The target is the SpoOB alpha-helical domain-containing protein from Planococcus.

Target sequence: MDDRLTVAQSLRHARHDFLNELQMIKLNLDLGRTDRAQALIRTYAEAAMHQSRLSALSMPETEEWLLTAGWRFPELRLVMSCEAKRAPRELDAVLCSWLEAFAENAKEAFSDAWPYPVELHIMEADGRFSLELSGPGDWSSLILDSSQLAIGKACGSDRSKVEIHAQMEG

Starting binder: DDDDDDFDYMFKLILDIISYLRRIFRDAADDDDDDDDDDDDDDSDFPISLKELLGYARAFFSKFFILFSADFFYLRRR

This is the structural model for those sequences.
């Protein structure tokens, strides 16, 4: 699949996103909304913190996918948080491929209802790694089985959740 | 060309925001003459501490230097 962004495209996107963030903070300060501006600074700084935590997991393919997904799949308002300190690095390529297939399926399924918010949360506890996606709608038709990943699903009519989990070796 | 204008504008925005933050810090320091520790109810818009705000601001503004360096080394290295 040749839908990956070039370095130049990614840098232009990141630059324009940062410019927009600065403009929002400045606008609220100009309007005397100092509490709002402080909240924006915190929100944008926390997003950067989650990206740094993601980088520390040493899963470069999944990291690149997550960092660029918002630009490649704007139909999915993907919001990522990372609280994991370790990850099953041997699953990097498989996890990245799964995420790509999910996003492609979701793009087709949600074409009439967007932007479609998807929350993605990465966690780790007691040697168990999990990556959980959740959002509105019934995802049962998006079936994302894998012979290489342990996947749990909870698909309701109004909201769905998919959890990829692994016990980490070592 | 247009990218240079973006970085100039970003830098000016950062300087403006820093100027606002310095005023906020000055006002908070003037109010910080003891015994304002009676803010015990957390059911409204609770402002973040000055230390937290400075930490968040520093982390956020560091993105400028990362983006500027990346633009210089990956897009302009001829």

All structures and outcomes here are a model's predictions, unverified by measurement.

## Candidate 1

What happens with binder Phe61 to Ile and Leu67 to Val? Phe61 rests on target Leu22, and Leu67 on target Ala14, Arg15 and Phe18.

Result: The calculation strongly disfavors the pair and cannot place the binder reliably. The smaller, beta-branched side chains may fit this nonpolar surface poorly.

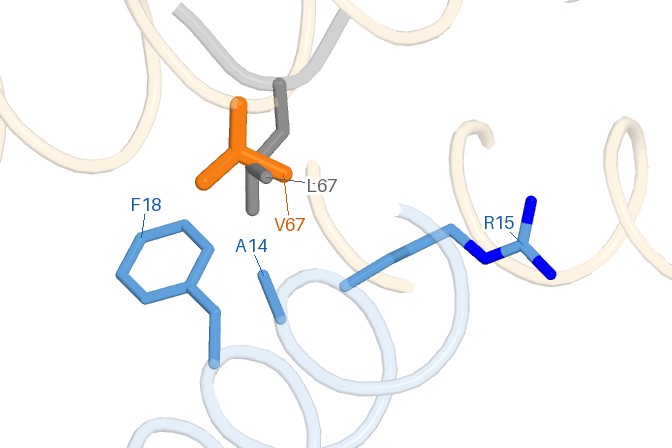
Leu67 to Val (old side chain gray, new orange) beside target Ala14, Arg15 and Phe18 (blue). Here and below, any dashes link polar atoms that lie close in one sampled model; the description keeps to bonds found in a majority of the models.

## Candidate 2

How do Asp16 to Asn and Lys63 to Glu fare? Asp16 touches target Lys26, while Lys63 touches target Phe18 and salt-bridges to Glu21.

Result: Binding is predicted to diminish. Both keep their packing, but the salt bridge disappears, and Glu63 may repel target Glu21.

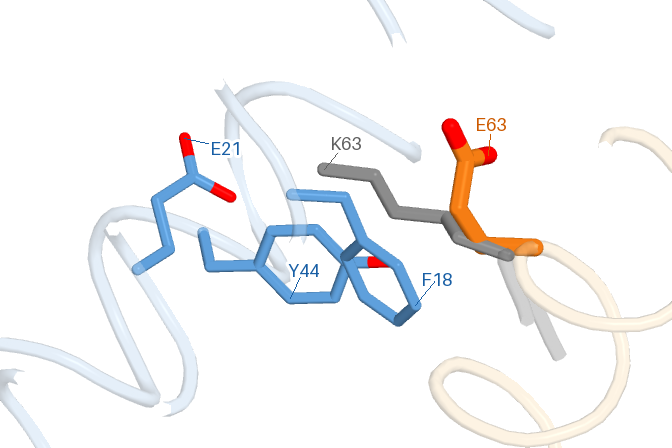
Lys63 to Glu, with target Phe18, Glu21 and Tyr44.

## Candidate 3

What about Asp71 to Glu with Leu75 to Phe? Asp71 salt-bridges to target Arg15, and Leu75 covers target Ala8 and Leu11.

Result: Predicted binding is essentially unchanged, so the parent stays. Each substitution preserves its chemistry and contacts, suggesting room for larger side chains here.

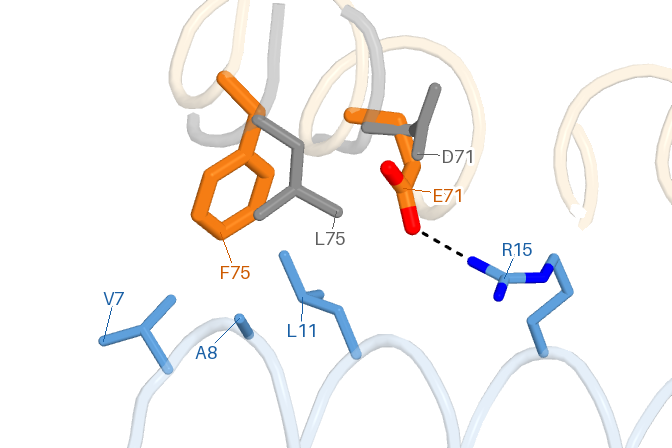
Leu75 to Phe and Asp71 to Glu, with target Val7, Ala8, Leu11 and Arg15.

## Candidate 4

What follows from Asp6 to Leu, Asp16 to Trp, Ile48 to Thr and Tyr56 to Leu? Asp6 grazes target Arg15 and His16, Asp16 meets Lys26, and Tyr56 meets Arg42 and Ala45. Loop residue Ile48 has no stable partner.

Result: The set is disfavored by the calculation. Leu6 packs against target Arg15, Trp16 adds Leu29, Leu56 keeps its partners and Thr48 stays free. Binder Asp3, Phe7 and Met10 lose their packing on Arg15, which may outweigh the gains.

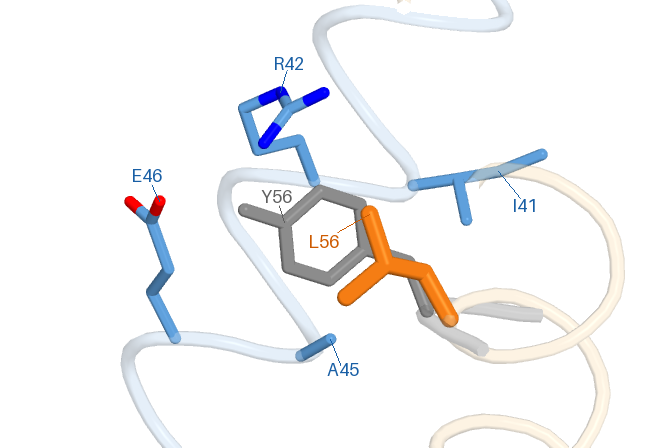
Tyr56 to Leu, with target Ile41, Arg42, Ala45 and Glu46.

## Candidate 5

What do Asp6 to Glu and Leu67 to Arg do? Asp6 skims target Arg15 and His16, while Leu67 lies against Ala14, Arg15 and Phe18.

Result: Predicted binding falls sharply, and no dependable arrangement emerges. Arg67 is the likelier cause, bringing positive charge to a nonpolar patch beside target Arg15.

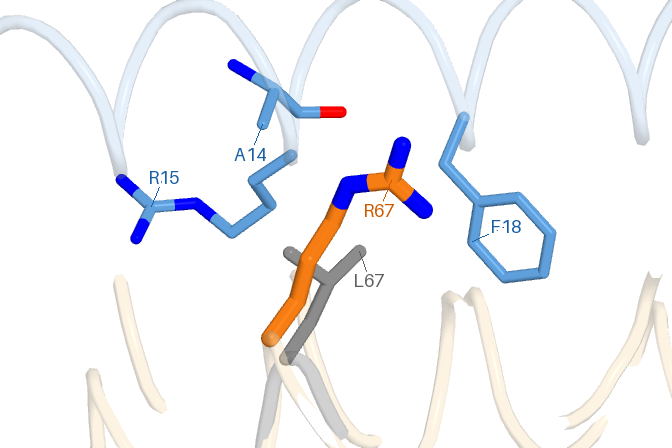
Leu67 to Arg, with target Ala14, Arg15 and Phe18.

## Candidate 6

How does the binder take Leu21 to Phe, Leu53 to Arg, Ala70 to Glu and Tyr74 to His? Their target partners are, respectively, Ile41, both Gln38 and Ile41, Leu11, and Val7.

Result: The calculation disfavors this candidate. Phe21 adds target Leu29 and Gln38, but Arg53 and Glu70 only brush their partners and His74 disengages. Charged groups probably suit these largely nonpolar spots poorly.

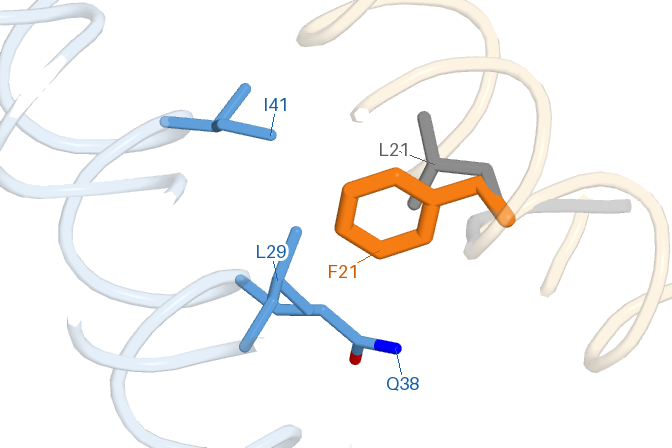
Leu21 to Phe, with target Leu29, Gln38 and Ile41.

## Candidate 7

What comes of Asp3 to Gln and Tyr56 to Phe? Asp3 salt-bridges to target Arg15, and Tyr56 lies on target Arg42 and Ala45.

Result: A large drop in binding is predicted. Gln3 scarcely reaches Arg15, and Phe56 shifts to target Ile41. Binder Leu53 loses its packing and Tyr20 its hydrogen bond, so removing the hydroxyl at 56 may unsettle this end of the interface.

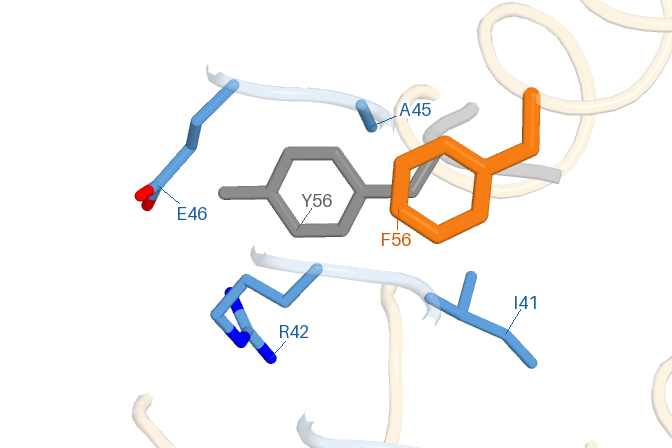
Tyr56 to Phe, with target Ile41, Arg42, Ala45 and Glu46.

## Candidate 8

And Asp3 to Ala with Leu53 to Thr? Asp3 pairs with target Arg15, while Leu53 touches target Gln38 and Ile41.

Result: These substitutions are predicted to boost binding, and both enter the new parent. Thr53 hydrogen-bonds to Gln38, and binder Tyr9 to target Gln23. Ala3 gives up the salt bridge, which appears dispensable. A small hydroxyl side chain plausibly suits Gln38's amide, though neither change is tested alone.

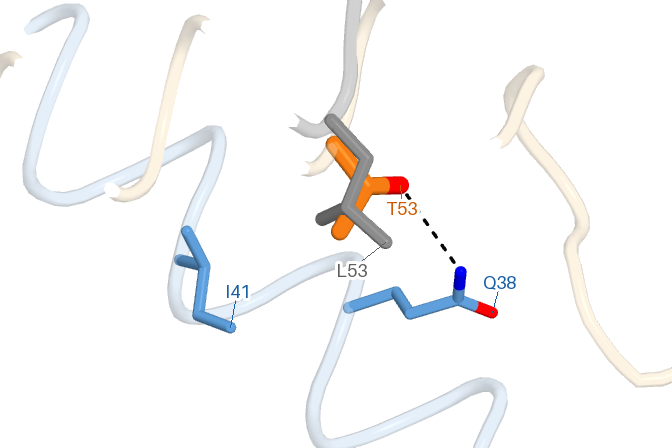
Leu53 to Thr, with target Gln38 and Ile41.

## Candidate 9

What is the effect of Phe60 to Met and Phe61 to Val? Phe60 spans target Phe18, Glu21, Ile25, Tyr44 and Ala45, and Phe61 touches Leu22.

Result: The pair is heavily disfavored by the calculation. Met60 reaches only target Phe18 and Leu22, and Val61 has no lasting contact. Broad rings probably fill this surface better.

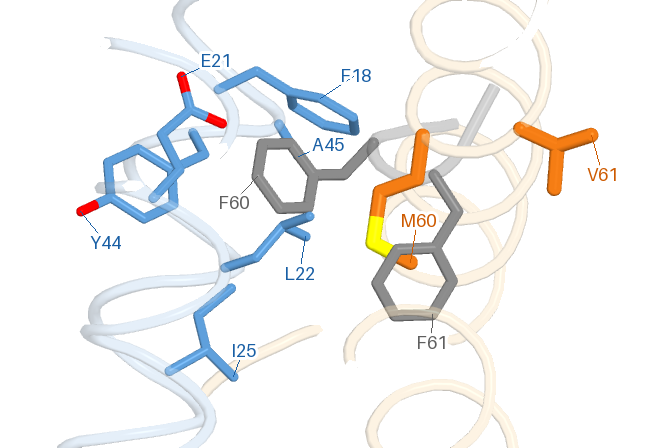
Phe60 to Met and Phe61 to Val, with target Phe18, Glu21, Leu22, Ile25, Tyr44 and Ala45.

## Candidate 10

Where do Ile17 to Val, Pro47 to Leu, Ile48 to Val and Lys63 to Tyr lead? Ile17 contacts target Leu22, Ile25, Lys26 and Leu29, and Lys63 contacts Phe18 and Glu21. Neither loop residue holds the target.

Result: Binding is predicted to diminish greatly. Val17 loses Leu22, Tyr63 retains only Phe18, and the loop positions remain free. Shortening the central Ile17 may leave a gap, though the blame could be shared.

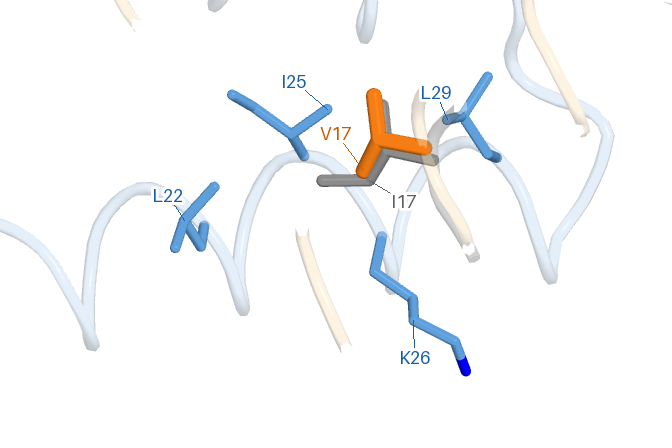
Ile17 to Val, with target Leu22, Ile25, Lys26 and Leu29.

## Candidate 11

What about Asp6 to Glu, Leu13 to Glu, Tyr20 to Asp and Ile48 to Leu? Asp6 bonds to target Arg15 and His16, and Leu13 covers Leu22, Gln23 and Lys26. Tyr20 touches target Lys26 and Leu29 and hydrogen-bonds to Asp30, while Ile48 is unengaged.

Result: The calculation prefers the parent. Glu6 keeps only Arg15, Leu48 gains target Gln38 and Arg42, and Glu13 largely withdraws. Asp20 pairs with Lys26 but sits near Asp30. Lost packing and like-charge repulsion probably outweigh the gains.

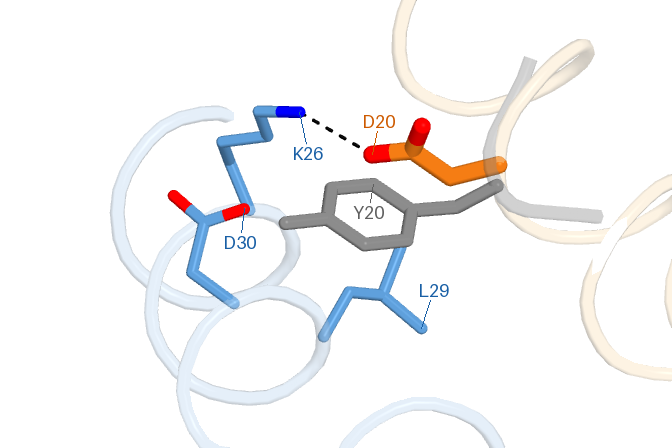
Tyr20 to Asp, with target Lys26, Leu29 and Asp30.

## Candidate 12

How do Tyr9 to Gln, Asp16 to Glu, Lys63 to Gln and Asp71 to Gln fare? Tyr9 meets target Leu19 and Gln23, Asp16 meets Lys26, and Lys63 meets Phe18 and Glu21. Asp71 now only grazes target Leu11 and Arg15.

Result: The calculation favors this set, and all four carry forward. Gln9 keeps Leu19, Glu16 keeps Lys26, Gln63 packs against target Phe18 and Ala48, and Gln71 hydrogen-bonds to Arg15. Binder Asp1 also engages target Arg12 and Arg15. These gains may more than repay the lost Glu21 salt bridge and Gln23 hydrogen bond.

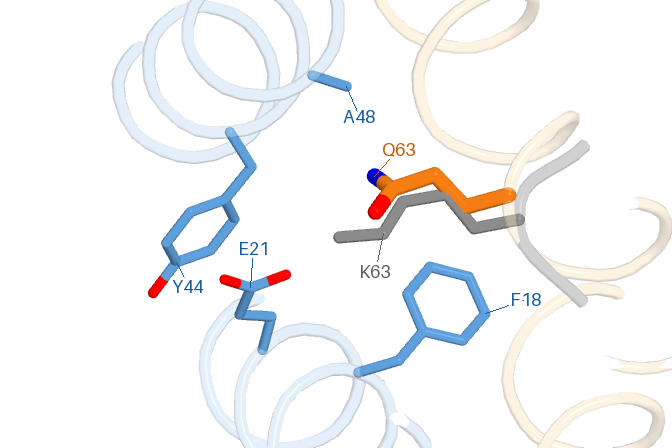
Lys63 to Gln, with target Phe18, Glu21, Tyr44 and Ala48.

## Candidate 13

What happens with Asp1 to Asn, Tyr20 to Thr, Pro47 to Leu and Tyr56 to Glu? Asp1 salt-bridges to target Arg12 and Arg15, Tyr20 contacts Leu29 and Asp30, and Pro47 brushes Asp35. Tyr56 covers target Ile41, Arg42 and Ala45, hydrogen-bonding to Arg42.

Result: The calculation shows no clear preference, and the parent remains. Asn1 and Leu47 disengage, and Thr20 keeps only Leu29. Glu56 forms a salt bridge with Arg42, possibly offsetting the losses.

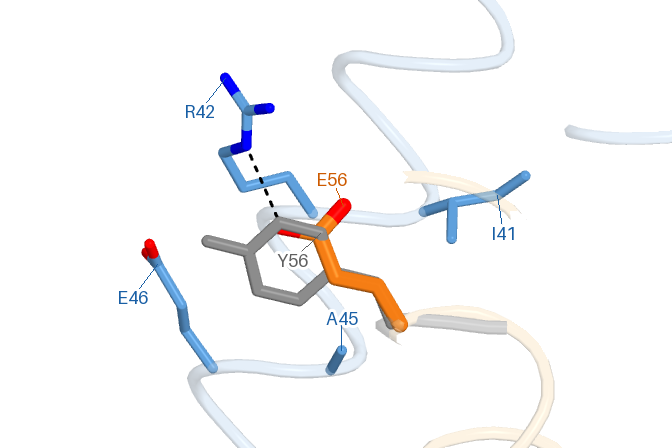
Tyr56 to Glu, with target Ile41, Arg42, Ala45 and Glu46.

## Candidate 14

What if Tyr20 to Thr and Tyr56 to Glu accompany Asp1 to Ser and Ile48 to Leu? Positions 1, 20 and 56 start with the contacts just described, and Ile48 touches target Arg42.

Result: Predicted binding holds about level, leaving the parent in place. Ser1 and Leu48 detach, while Thr20 and Glu56 behave as before. Target Arg42 seems to accept either a hydroxyl or a carboxylate partner.

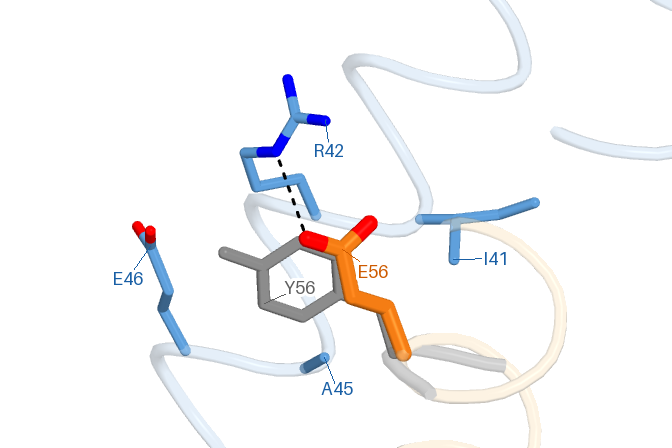
Tyr56 to Glu in this combination, with target Ile41, Arg42, Ala45 and Glu46.

## Candidate 15

What follows from Gln9 to Tyr, Ile14 to Leu, Glu16 to Asp and Tyr74 to Ile? Gln9 touches target Leu19, Ile14 touches Phe18 and Leu22, and Glu16 touches Lys26. Tyr74 spans target Val7, Ala8 and Leu11.

Result: These substitutions are predicted to diminish binding. Tyr9 hydrogen-bonds to target Gln23 and Asp16 salt-bridges to Lys26, but Leu14 and Ile74 lose their hold, as does Asp1. Side-chain shape probably matters here as well as hydrophobicity.

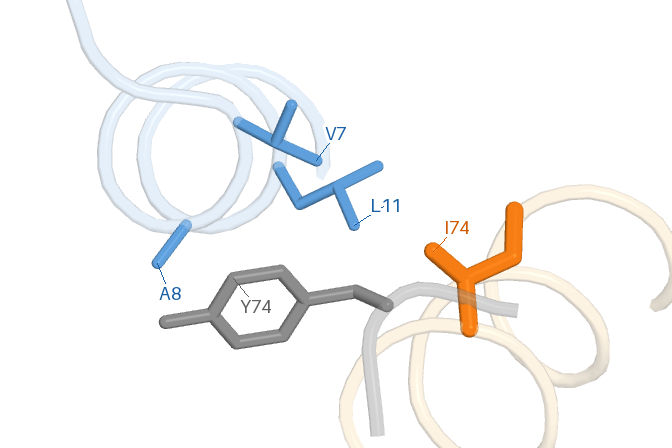
Tyr74 to Ile, with target Val7, Ala8 and Leu11.

## What the target wants

Candidate 12 is best overall, carrying Asp3 to Ala, Tyr9 to Gln, Asp16 to Glu, Leu53 to Thr, Lys63 to Gln and Asp71 to Gln.

Its sequence: DDADDDFDQMFKLILEIISYLRRIFRDAADDDDDDDDDDDDDDSDFPISLKETLGYARAFFSQFFILFSAQFFYLRRR

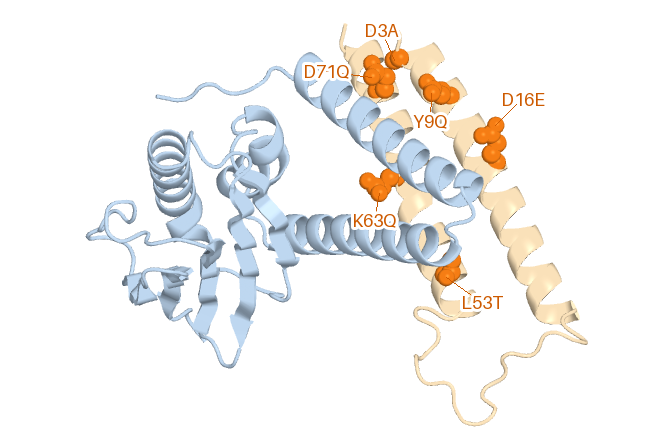
The final complex, with the target pale blue, the binder pale orange and substituted side chains as orange spheres.

The predictions favor a nonpolar core over target Phe18, Leu22 and Ile25, supplied by binder Met10, Leu13, Ile14, Ile17, Phe60, Phe61, Phe64 and Leu67, with Tyr74 covering target Val7 and Leu11. Around it, they favor polar partners: Thr53 for target Gln38, Tyr or Glu at 56 for Arg42, and Asp6 and Gln71 for Arg15. Neutral Gln suits position 63.

Because substitutions came in groups, individual roles remain inferences. The calculations argue against shrinking or reshaping core side chains, putting charge at binder positions 13 or 67, and placing acids beside target Glu21 or Asp30.